Fitting a Helical Minibinder to a DUF4423 Domain

A site that mixes hydrocarbon with charge sets a binder two problems: it must cover nonpolar side chains closely, and it must avoid burying charges without partners. The target here, a DUF4423 domain-containing protein from an unclassified Aeromicrobium, offered such a site, with helices rich in leucine and alanine alongside lysine, arginine and acidic residues. Every structure and binding outcome described here was computed, and none was measured in an assay.

Target sequence: MTEPLHDTWHARDLPVLRTTVALMDGNTRPPGYQEIAGEAHVSEDETRAALLNLHRAGLIEATISNDFEDAGVLWVTNVSREALTLSGQWPSPETIADRLLITLQELAEHGSDPVEKAKARKALDALGGFSRDLLVSVAGAAAGVAMQ

Starting binder sequence: NAEEELKKLERDVNLFENLVDILERRVDDEADNEEIFILGAVTEEIYKYIKRKFEAAKSKSEIYYRLLRRLIDLYEELQEVIRKWRRRQ

The predicted pose of the binder on its target:
């Protein structure tokens, strides 16, 4: 998946997500936005904005205040499996599978070496015999190993 | 049947060979490190998948063992490609 040109994800939301995942892993009670901000070295206002974005994206579950003077995420109660994957800075298994296929397609069509082009075409043909679910499963296993 | 099983294993080994060769070329051409890392990791997982198919196979003929030797030799080549890439880091 190609990221937007605007880098809010890398500059703010991803650091906040990583910190949240790390705090959740420690068998502690749900972390609040103040603790997350302190550990992520991000202002409390920006942390709350990031947590709302992560909640809208379905990456976290949170307790949210509707008080006029304190609206926003209070603490995070859970993180999704996708959030665990993204906190390791790896694309989704679907994205990894697509990037593999795109790379091979580019080599087969635009490679300068005829031998490499033939190998890329043969690899694509063989991978066409894999079900989509199998290819995604292989890519997901690779993403898991890479996060370690 | 045994012949069909062995043909499927051969296609898988050929796939693995092509991926190892592509990875080596991209390492030699100094392609982007993220792309090399992802391709290498996926190639390793494809090896594990193929290895499990060999372990589950019922046909342990001479052709089976010849294909298995090819797979093992290719895995050793993969490891050499990965070591070459790591030394440049």
């Amino acid at each position: 998946m190609t990221e937007p040109l605007h880098d809010t994800w890398h500059a703010r939301d991803l650091p906040v997500l990583r910190t949240t995942v790390a705090l959740m892993d420690g068998n502690t009670r749900p972390p609040g936005y103040q603790e997350i901000a302190g550990e992520a070295h991000v202002s409390e206002d920006e942390t709350r904005a990031a947590l709302l974005n992560l909640h809208r994206a379905g990456l976290i579950e949170a307790t949210i205040s509707n008080d006029f003077e304190d609206a926003g995420v209070l603490w995070v109660t859970n993180v999704s499996r996708e959030a665990l994957t993204l906190s390791g800075q790896w694309p989704s298994p679907e994205t990894i599978a697509d990037r593999l296929l795109i790379t091979l397609q580019e080599l087969a069509e635009h490679g300068s070496d005829p031998v490499e082009k033939a190998k890329a075409r043969k690899a694509l043909d063989a991978l066409g015999g894999f079900s989509r679910d199998l290819l995604v499963s292989v890519a997901g296993a690779a993403a898991g190993v890479a996060m370690q | 049947n045994a012949e069909e099983e062995l043909k499927k294993l051969e296609r898988d080994v050929n796939l693995f060979e092509n991926l190892v060769d592509i990875l080596e070329r991209r390492v030699d051409d100094e392609a982007d490190n993220e792309e090399i890392f992802i391709l290498g990791a996926v190639t390793e997982e494809i090896y594990k998948y193929i290895k499990r198919k060999f372990e589950a196979a019922k046909s342990k003929s001479e052709i089976y063992y010849r294909l298995l030797r090819r797979l093992i030799d290719l895995y050793e080549e993969l490891q050499e490609v990965i070591r070459k890439w790591r030394r440049r880091q």

The 89-residue binder faced the target with its first two helices. Each step mutated the baseline, meaning the best binder found up to that point.

Step 1, E35Q, was predicted to stabilize the complex greatly. In the binder's second helix, Glu35 had only grazed target Thr103, whereas Gln35 packed against it. Binder Arg26 also gained contact with target Leu107 and a salt bridge to Glu116. An amide is about the size of a carboxylate but costs less to remove from water, which may have allowed the closer fit. This design became the baseline.

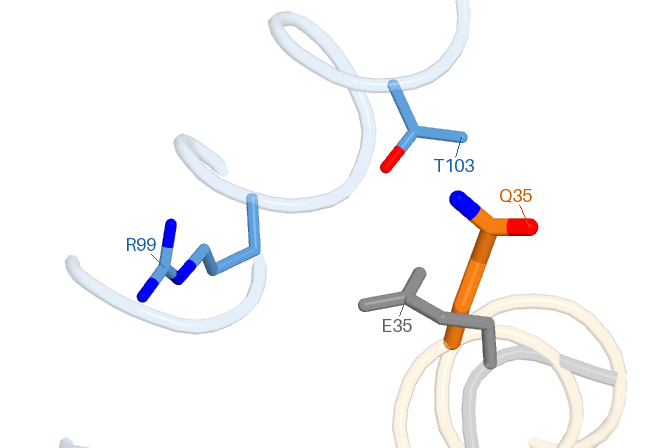
E35Q beside target Arg99 and Thr103, with the old side chain gray, the new one orange and target residues blue. In every panel, a dashed line is a polar contact in that particular model; some don't hold up in repeat predictions, and the text doesn't count them.

With L23A+E45Q in step 2, predicted affinity was higher. Position 23, in the first helix, made no lasting target contact as leucine or alanine. Gln45, in the second, lay against target Ala141 and Ala142 just as Glu45 had. Alanine side chains offer a charge no compensation, so a neutral residue plausibly suited them better, although the mutations were not tested separately. Both were carried forward.

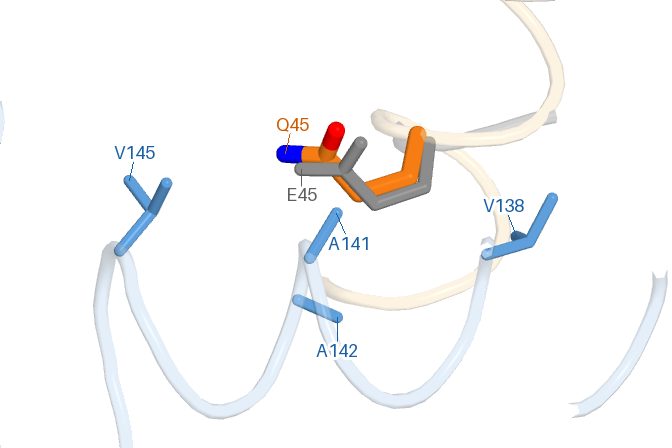
E45Q near target Val138, Ala141, Ala142 and Val145, with the old binder laid onto the new pose.

Step 3, R25M, left predicted affinity essentially unchanged. Arg25, in the binder's first helix, had touched target Asp113 and Glu116 and formed a salt bridge with the aspartate. Methionine gave up that bridge and lay against Val115 and Glu116. Nonpolar contact apparently made up for the lost ion pair, and the baseline kept its arginine.

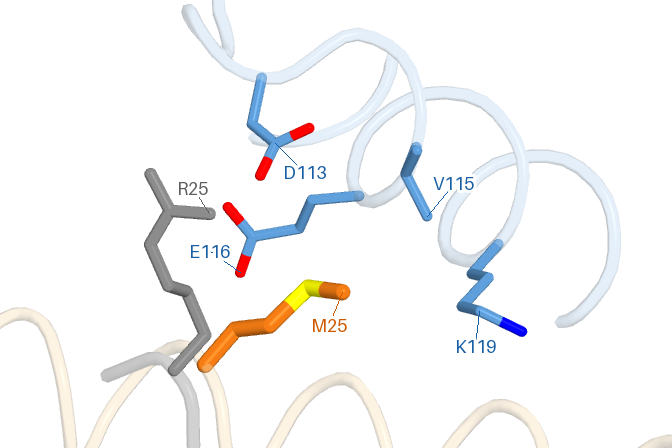
R25M with target Asp113, Val115, Glu116 and Lys119.

The calculation favored N18D+E24G+E34V+F37W in step 4. In the first helix, Asp18 kept the asparagine's contact with target Lys119 and added a salt bridge, while binder Asp21 lost its own bridge to that lysine. Position 24 stayed clear of the target, and binder Arg25 shifted its packing from target Asp113 to Val115.

In the second helix, Val34 gave up the glutamate's salt bridge to target Arg99. Phe37 had by then rested only on target Trp90, but the larger Trp37 also reached Ile96 and Ala146. The broader nonpolar cover and the new ion pair were both plausible contributors, though neither was isolated. All four mutations entered the baseline.

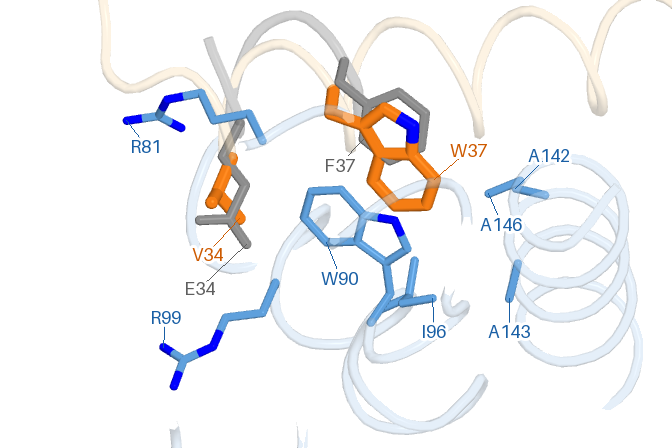
F37W and E34V with target residues including Trp90, Ile96, Arg99 and Ala146.

Step 5, D18K+N33F+V34A+Y49P, gave a much poorer predicted binder. No reliable pose emerged, so only the former contacts could guide interpretation. Lysine at binder position 18 would set a positive charge beside target Lys119. Proline would remove the Tyr49 ring from target Phe130 and Leu134 and could distort the second helix. Positions 33 and 34 had made no persistent contact. The baseline stood.

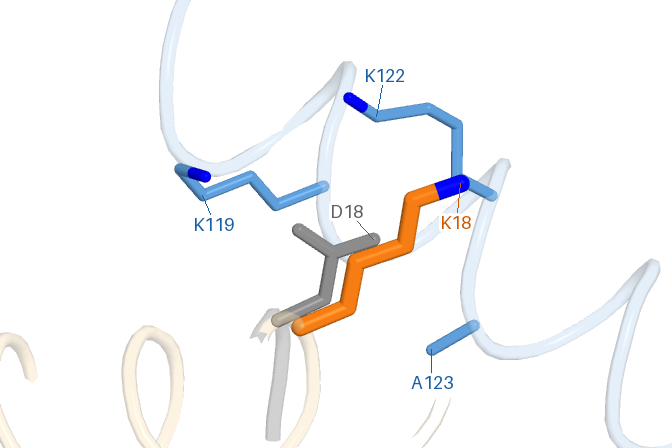
D18K near target Lys119, Lys122 and Ala123, with the variant laid onto the earlier design's pose.

In step 6, L19M+W37D+L39I+Q45M was strongly disfavored by the calculation and was discarded. The binder could not be placed with confidence. Its Leu19 had rested on target Leu104, Leu39 had brushed Leu100, Thr103 and Leu104, and Gln45 had covered Ala141 and Ala142. Those positions received uncharged replacements. Exchanging Trp37 for a small, charged aspartate beside target Trp90, Ile96 and Ala146 was the harshest change and the likeliest cause, though an unproven one.

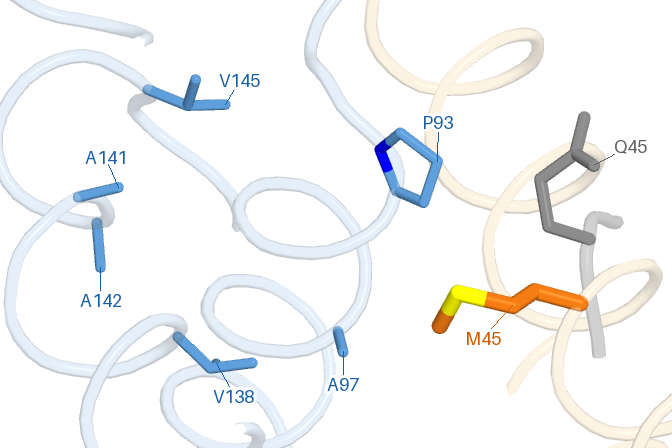
Q45M with target residues including Val138, Ala141, Ala142 and Val145.

Predicted affinity was lower for R11I+D18N+I38T+Y49F in step 7. Binder Asn18 still touched target Lys119, but a hydrogen bond replaced the salt bridge. In the second helix, Ile38 had packed against target Arg99 and Leu100, whereas Thr38 only skimmed these and neighboring residues. Phe49 preserved the tyrosine's contacts with target Phe130 and Leu134, and position 11 had no steady contact either way. The weaker pairing at 18 or the looser fit at 38 could have contributed. None of the mutations was kept.

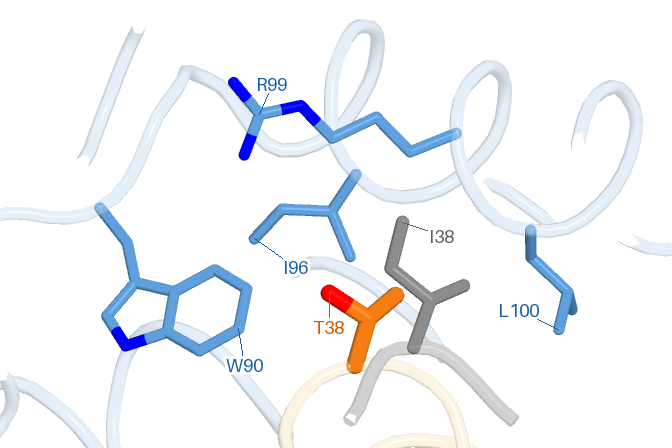
I38T with target Trp90, Ile96, Arg99 and Leu100.

Step 8 made I38T alone, and the calculation showed no clear preference. This time Thr38 retained contact with target Arg99 and Leu100. Binder Val34, Leu39 and Gln45 gained contacts with target Arg99, Thr103 and Val138, respectively. Threonine is branched like isoleucine, and small adjustments nearby may have offset its smaller size. I38T by itself therefore did not account for the loss in step 7. The baseline retained Ile38.

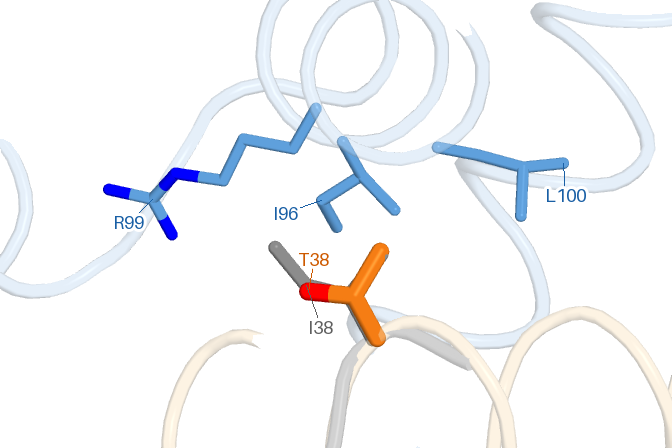
I38T beside target Ile96, Arg99 and Leu100.

L15V+N33L, in step 9, was predicted to destabilize the complex severely. Leu15, in the binder's first helix, had occupied a nonpolar patch formed by target Ala123, Ala126, Leu127 and Phe130, while Asn33 had no lasting partner. Valine is shorter and less suited to a helix, so it may have failed to fill the patch. The variant had no dependable pose to confirm this, and N33L could not be excluded as a cause. The pair was dropped.

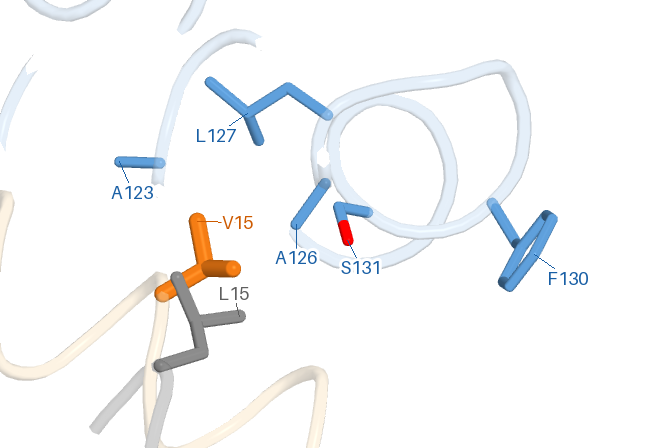
L15V with target Ala123, Ala126, Leu127, Phe130 and Ser131.

Step 10 introduced L15D+A41P, and predicted affinity was far lower. The bound arrangement was again uncertain. Aspartate would bring a charge to the nonpolar patch that binder Leu15 had covered. Ala41 had only lightly touched target Ala142, but proline there would break a backbone hydrogen bond within the second helix. Either change might have sufficed, and neither was retained.

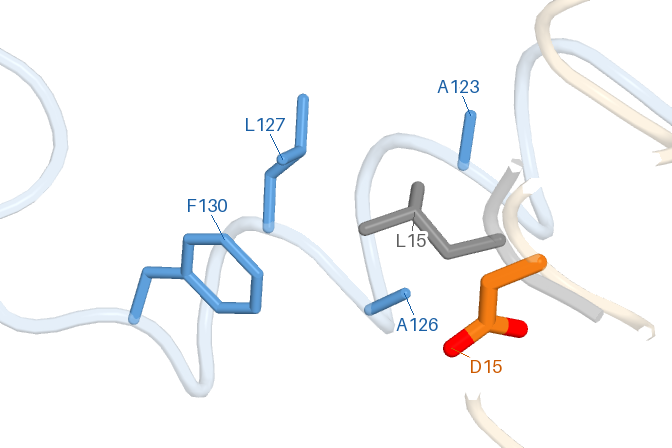
L15D with target Ala123, Ala126, Leu127 and Phe130.

The calculation strongly disfavored D18W+Q45L in step 11. It found no trustworthy pose. Tryptophan at binder position 18 removed the charge that had paired with target Lys119 and added considerable bulk. Leucine at 45 seemed chemically reasonable opposite target Ala141 and Ala142, although its branched end might fit differently from glutamine. Their separate effects remained unknown, and the baseline was unchanged.

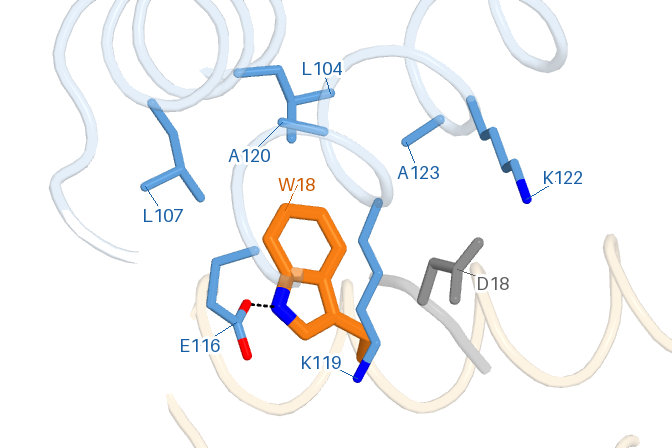
D18W with target residues including Glu116, Lys119, Lys122 and Ala123.

Step 12, L15F+D21Q+Q35L+I38F, produced a far poorer predicted binder and was set aside. With no well-defined pose, the explanation was tentative. Rigid rings at binder positions 15 and 38 may have crowded the surfaces around target Ala123 and Leu100. The other mutations removed the charge of Asp21 near target Lys119 and the amide of Gln35 beside Thr103. Together with steps 9 and 10, this was consistent with position 15 needing leucine's shape as well as its nonpolar character.

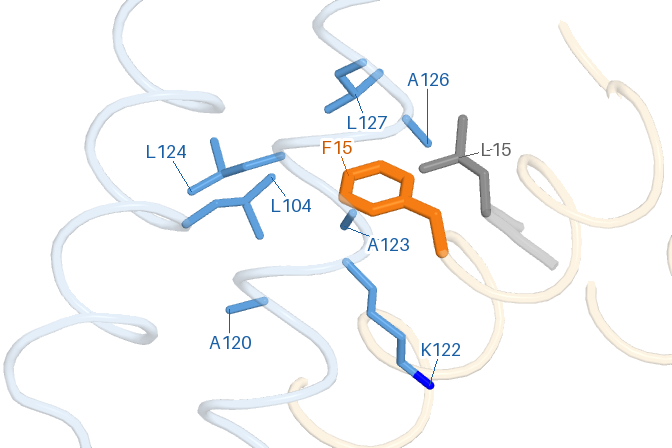
L15F near target residues including Ala123, Ala126 and Leu127, with the variant laid onto the earlier design's pose.

For I46V in step 13, predicted affinity was sharply lower. Ile46, in the binder's second helix, had made only glancing contact with target Leu127 and Val138, and valine kept just the touch on Val138. The pose shifted, and binder Leu39 gained contact with target Thr103. Such light contacts did not explain so large a loss, though the extra carbon of isoleucine may have helped seat the helix. Ile46 stayed.

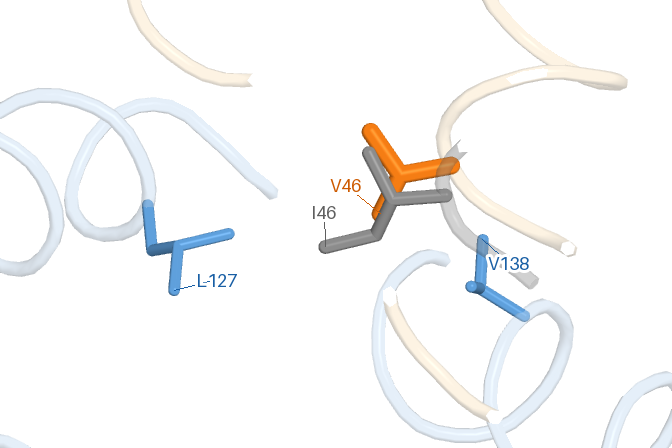
I46V with target Leu127 and Val138.

Step 14, I38T+K84E, was neither favored nor disfavored to any clear degree. Binder Thr38 held its contacts with target Arg99 and Leu100, and the charge reversal at 84 lay in the third helix, without steady target contact. Binder Leu39 and Gln45 gained contacts with target Thr103 and Val138, while Trp37 lost those with Trp90 and Ala146. These changes may have balanced, and the baseline was kept.

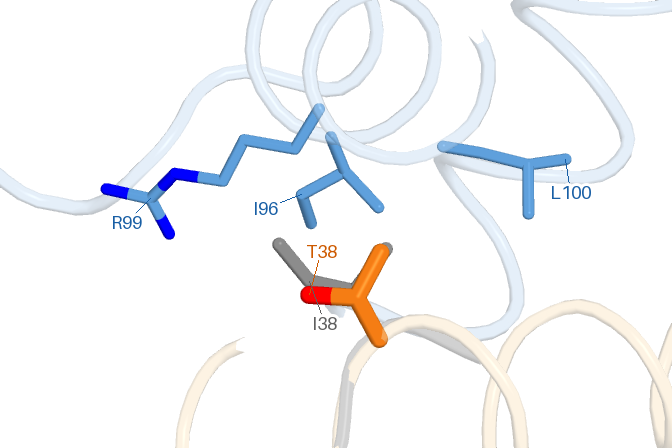
I38T with target Ile96, Arg99 and Leu100.

In step 15, D21T+R26F+W37V+V42E was predicted to destabilize the complex greatly. No convincing pose was obtained. Binder Asp21 had touched target Lys119, and Arg26 had lain against Leu107 while pairing with Glu116, a salt bridge that phenylalanine could not form. Valine at 37 would cover less of the surface around target Trp90, and glutamate at 42 would put a charge where valine had met Leu100. No single cause could be assigned, and all four were rejected.

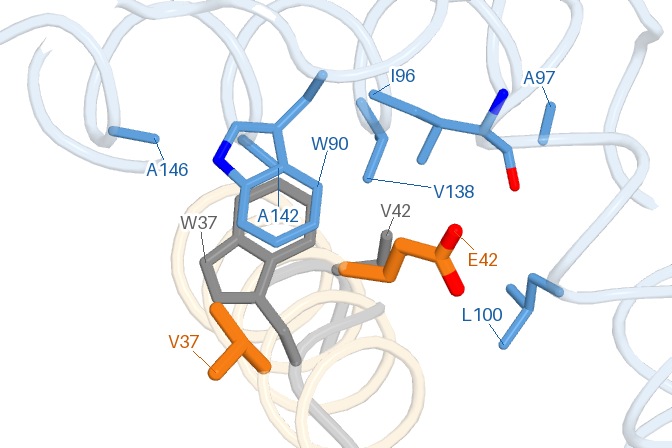
W37V and V42E near target residues including Trp90, Ile96, Leu100 and Ala146, with the variant laid onto the earlier design's pose.

I38T+D73A, in step 16, gave about the same predicted affinity as the baseline. Binder Thr38 again met target Arg99 and Leu100, and the neighboring contacts gained in step 8 reappeared. Position 73, in the third helix, had no persistent target contact as either residue, which probably explained why removing its charge mattered little. The baseline was not replaced.

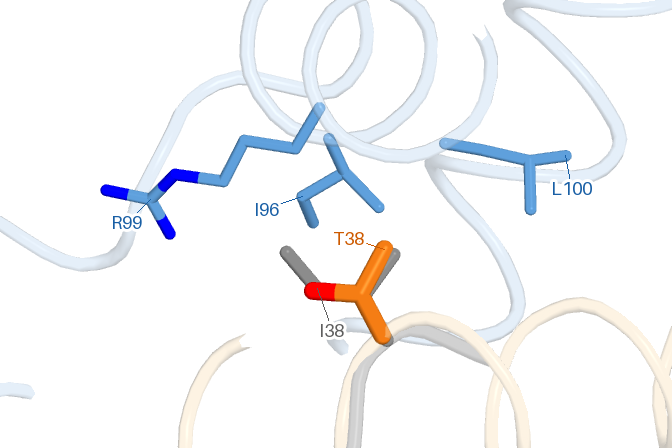
I38T alongside target Ile96, Arg99 and Leu100.

The best design overall was the one from step 4, carrying N18D+L23A+E24G+E34V+E35Q+F37W+E45Q. It was a much better predicted binder than the starting sequence, with a confidently modelled interface.

Final binder sequence: NAEEELKKLERDVNLFEDLVDIAGRRVDDEADNVQIWILGAVTEQIYKYIKRKFEAAKSKSEIYYRLLRRLIDLYEELQEVIRKWRRRQ

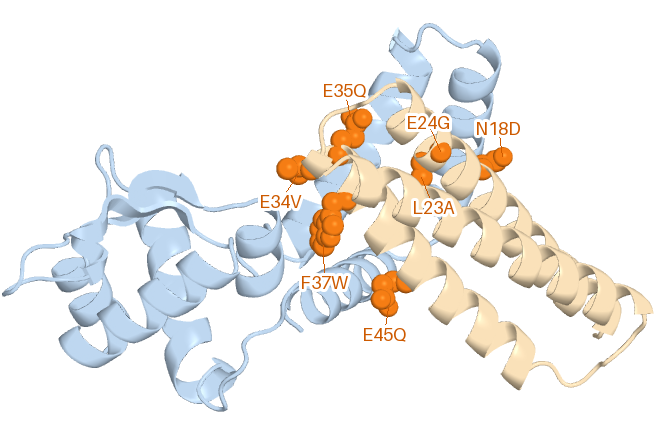
The whole final complex, with the target pale blue, the binder pale orange and side chains that differ from the start as orange spheres.

For this target, the predictions favored close nonpolar packing supported by matched charges. On the binder's first helix, Leu15 covered the patch around target Leu127 and Phe130, and Leu19 and Ile22 met Leu104. Asp18 paired with target Lys119 and Arg26 with Glu116, while position 25 accepted arginine or methionine. Binder Asp29 remained near target Glu116, a possible repulsion that went untested.

On the second helix, the predictions favored neutral glutamine over glutamate at 35, opposite target Thr103, and isoleucine over valine at 46. These were the clearest preferences, because single mutations revealed them. The favored design also had tryptophan at 37 against target Trp90 and Ile96, valine at 42 against Leu100, glutamine at 45 over Ala141 and Ala142, and an aromatic ring at 49 against Phe130 and Leu134. Position 38 tolerated isoleucine or threonine. On the less direct evidence of combined mutations, the predictions argued against replacing Leu15 or Asp18, shrinking Trp37, placing charges on the nonpolar patches, and putting proline in the second helix.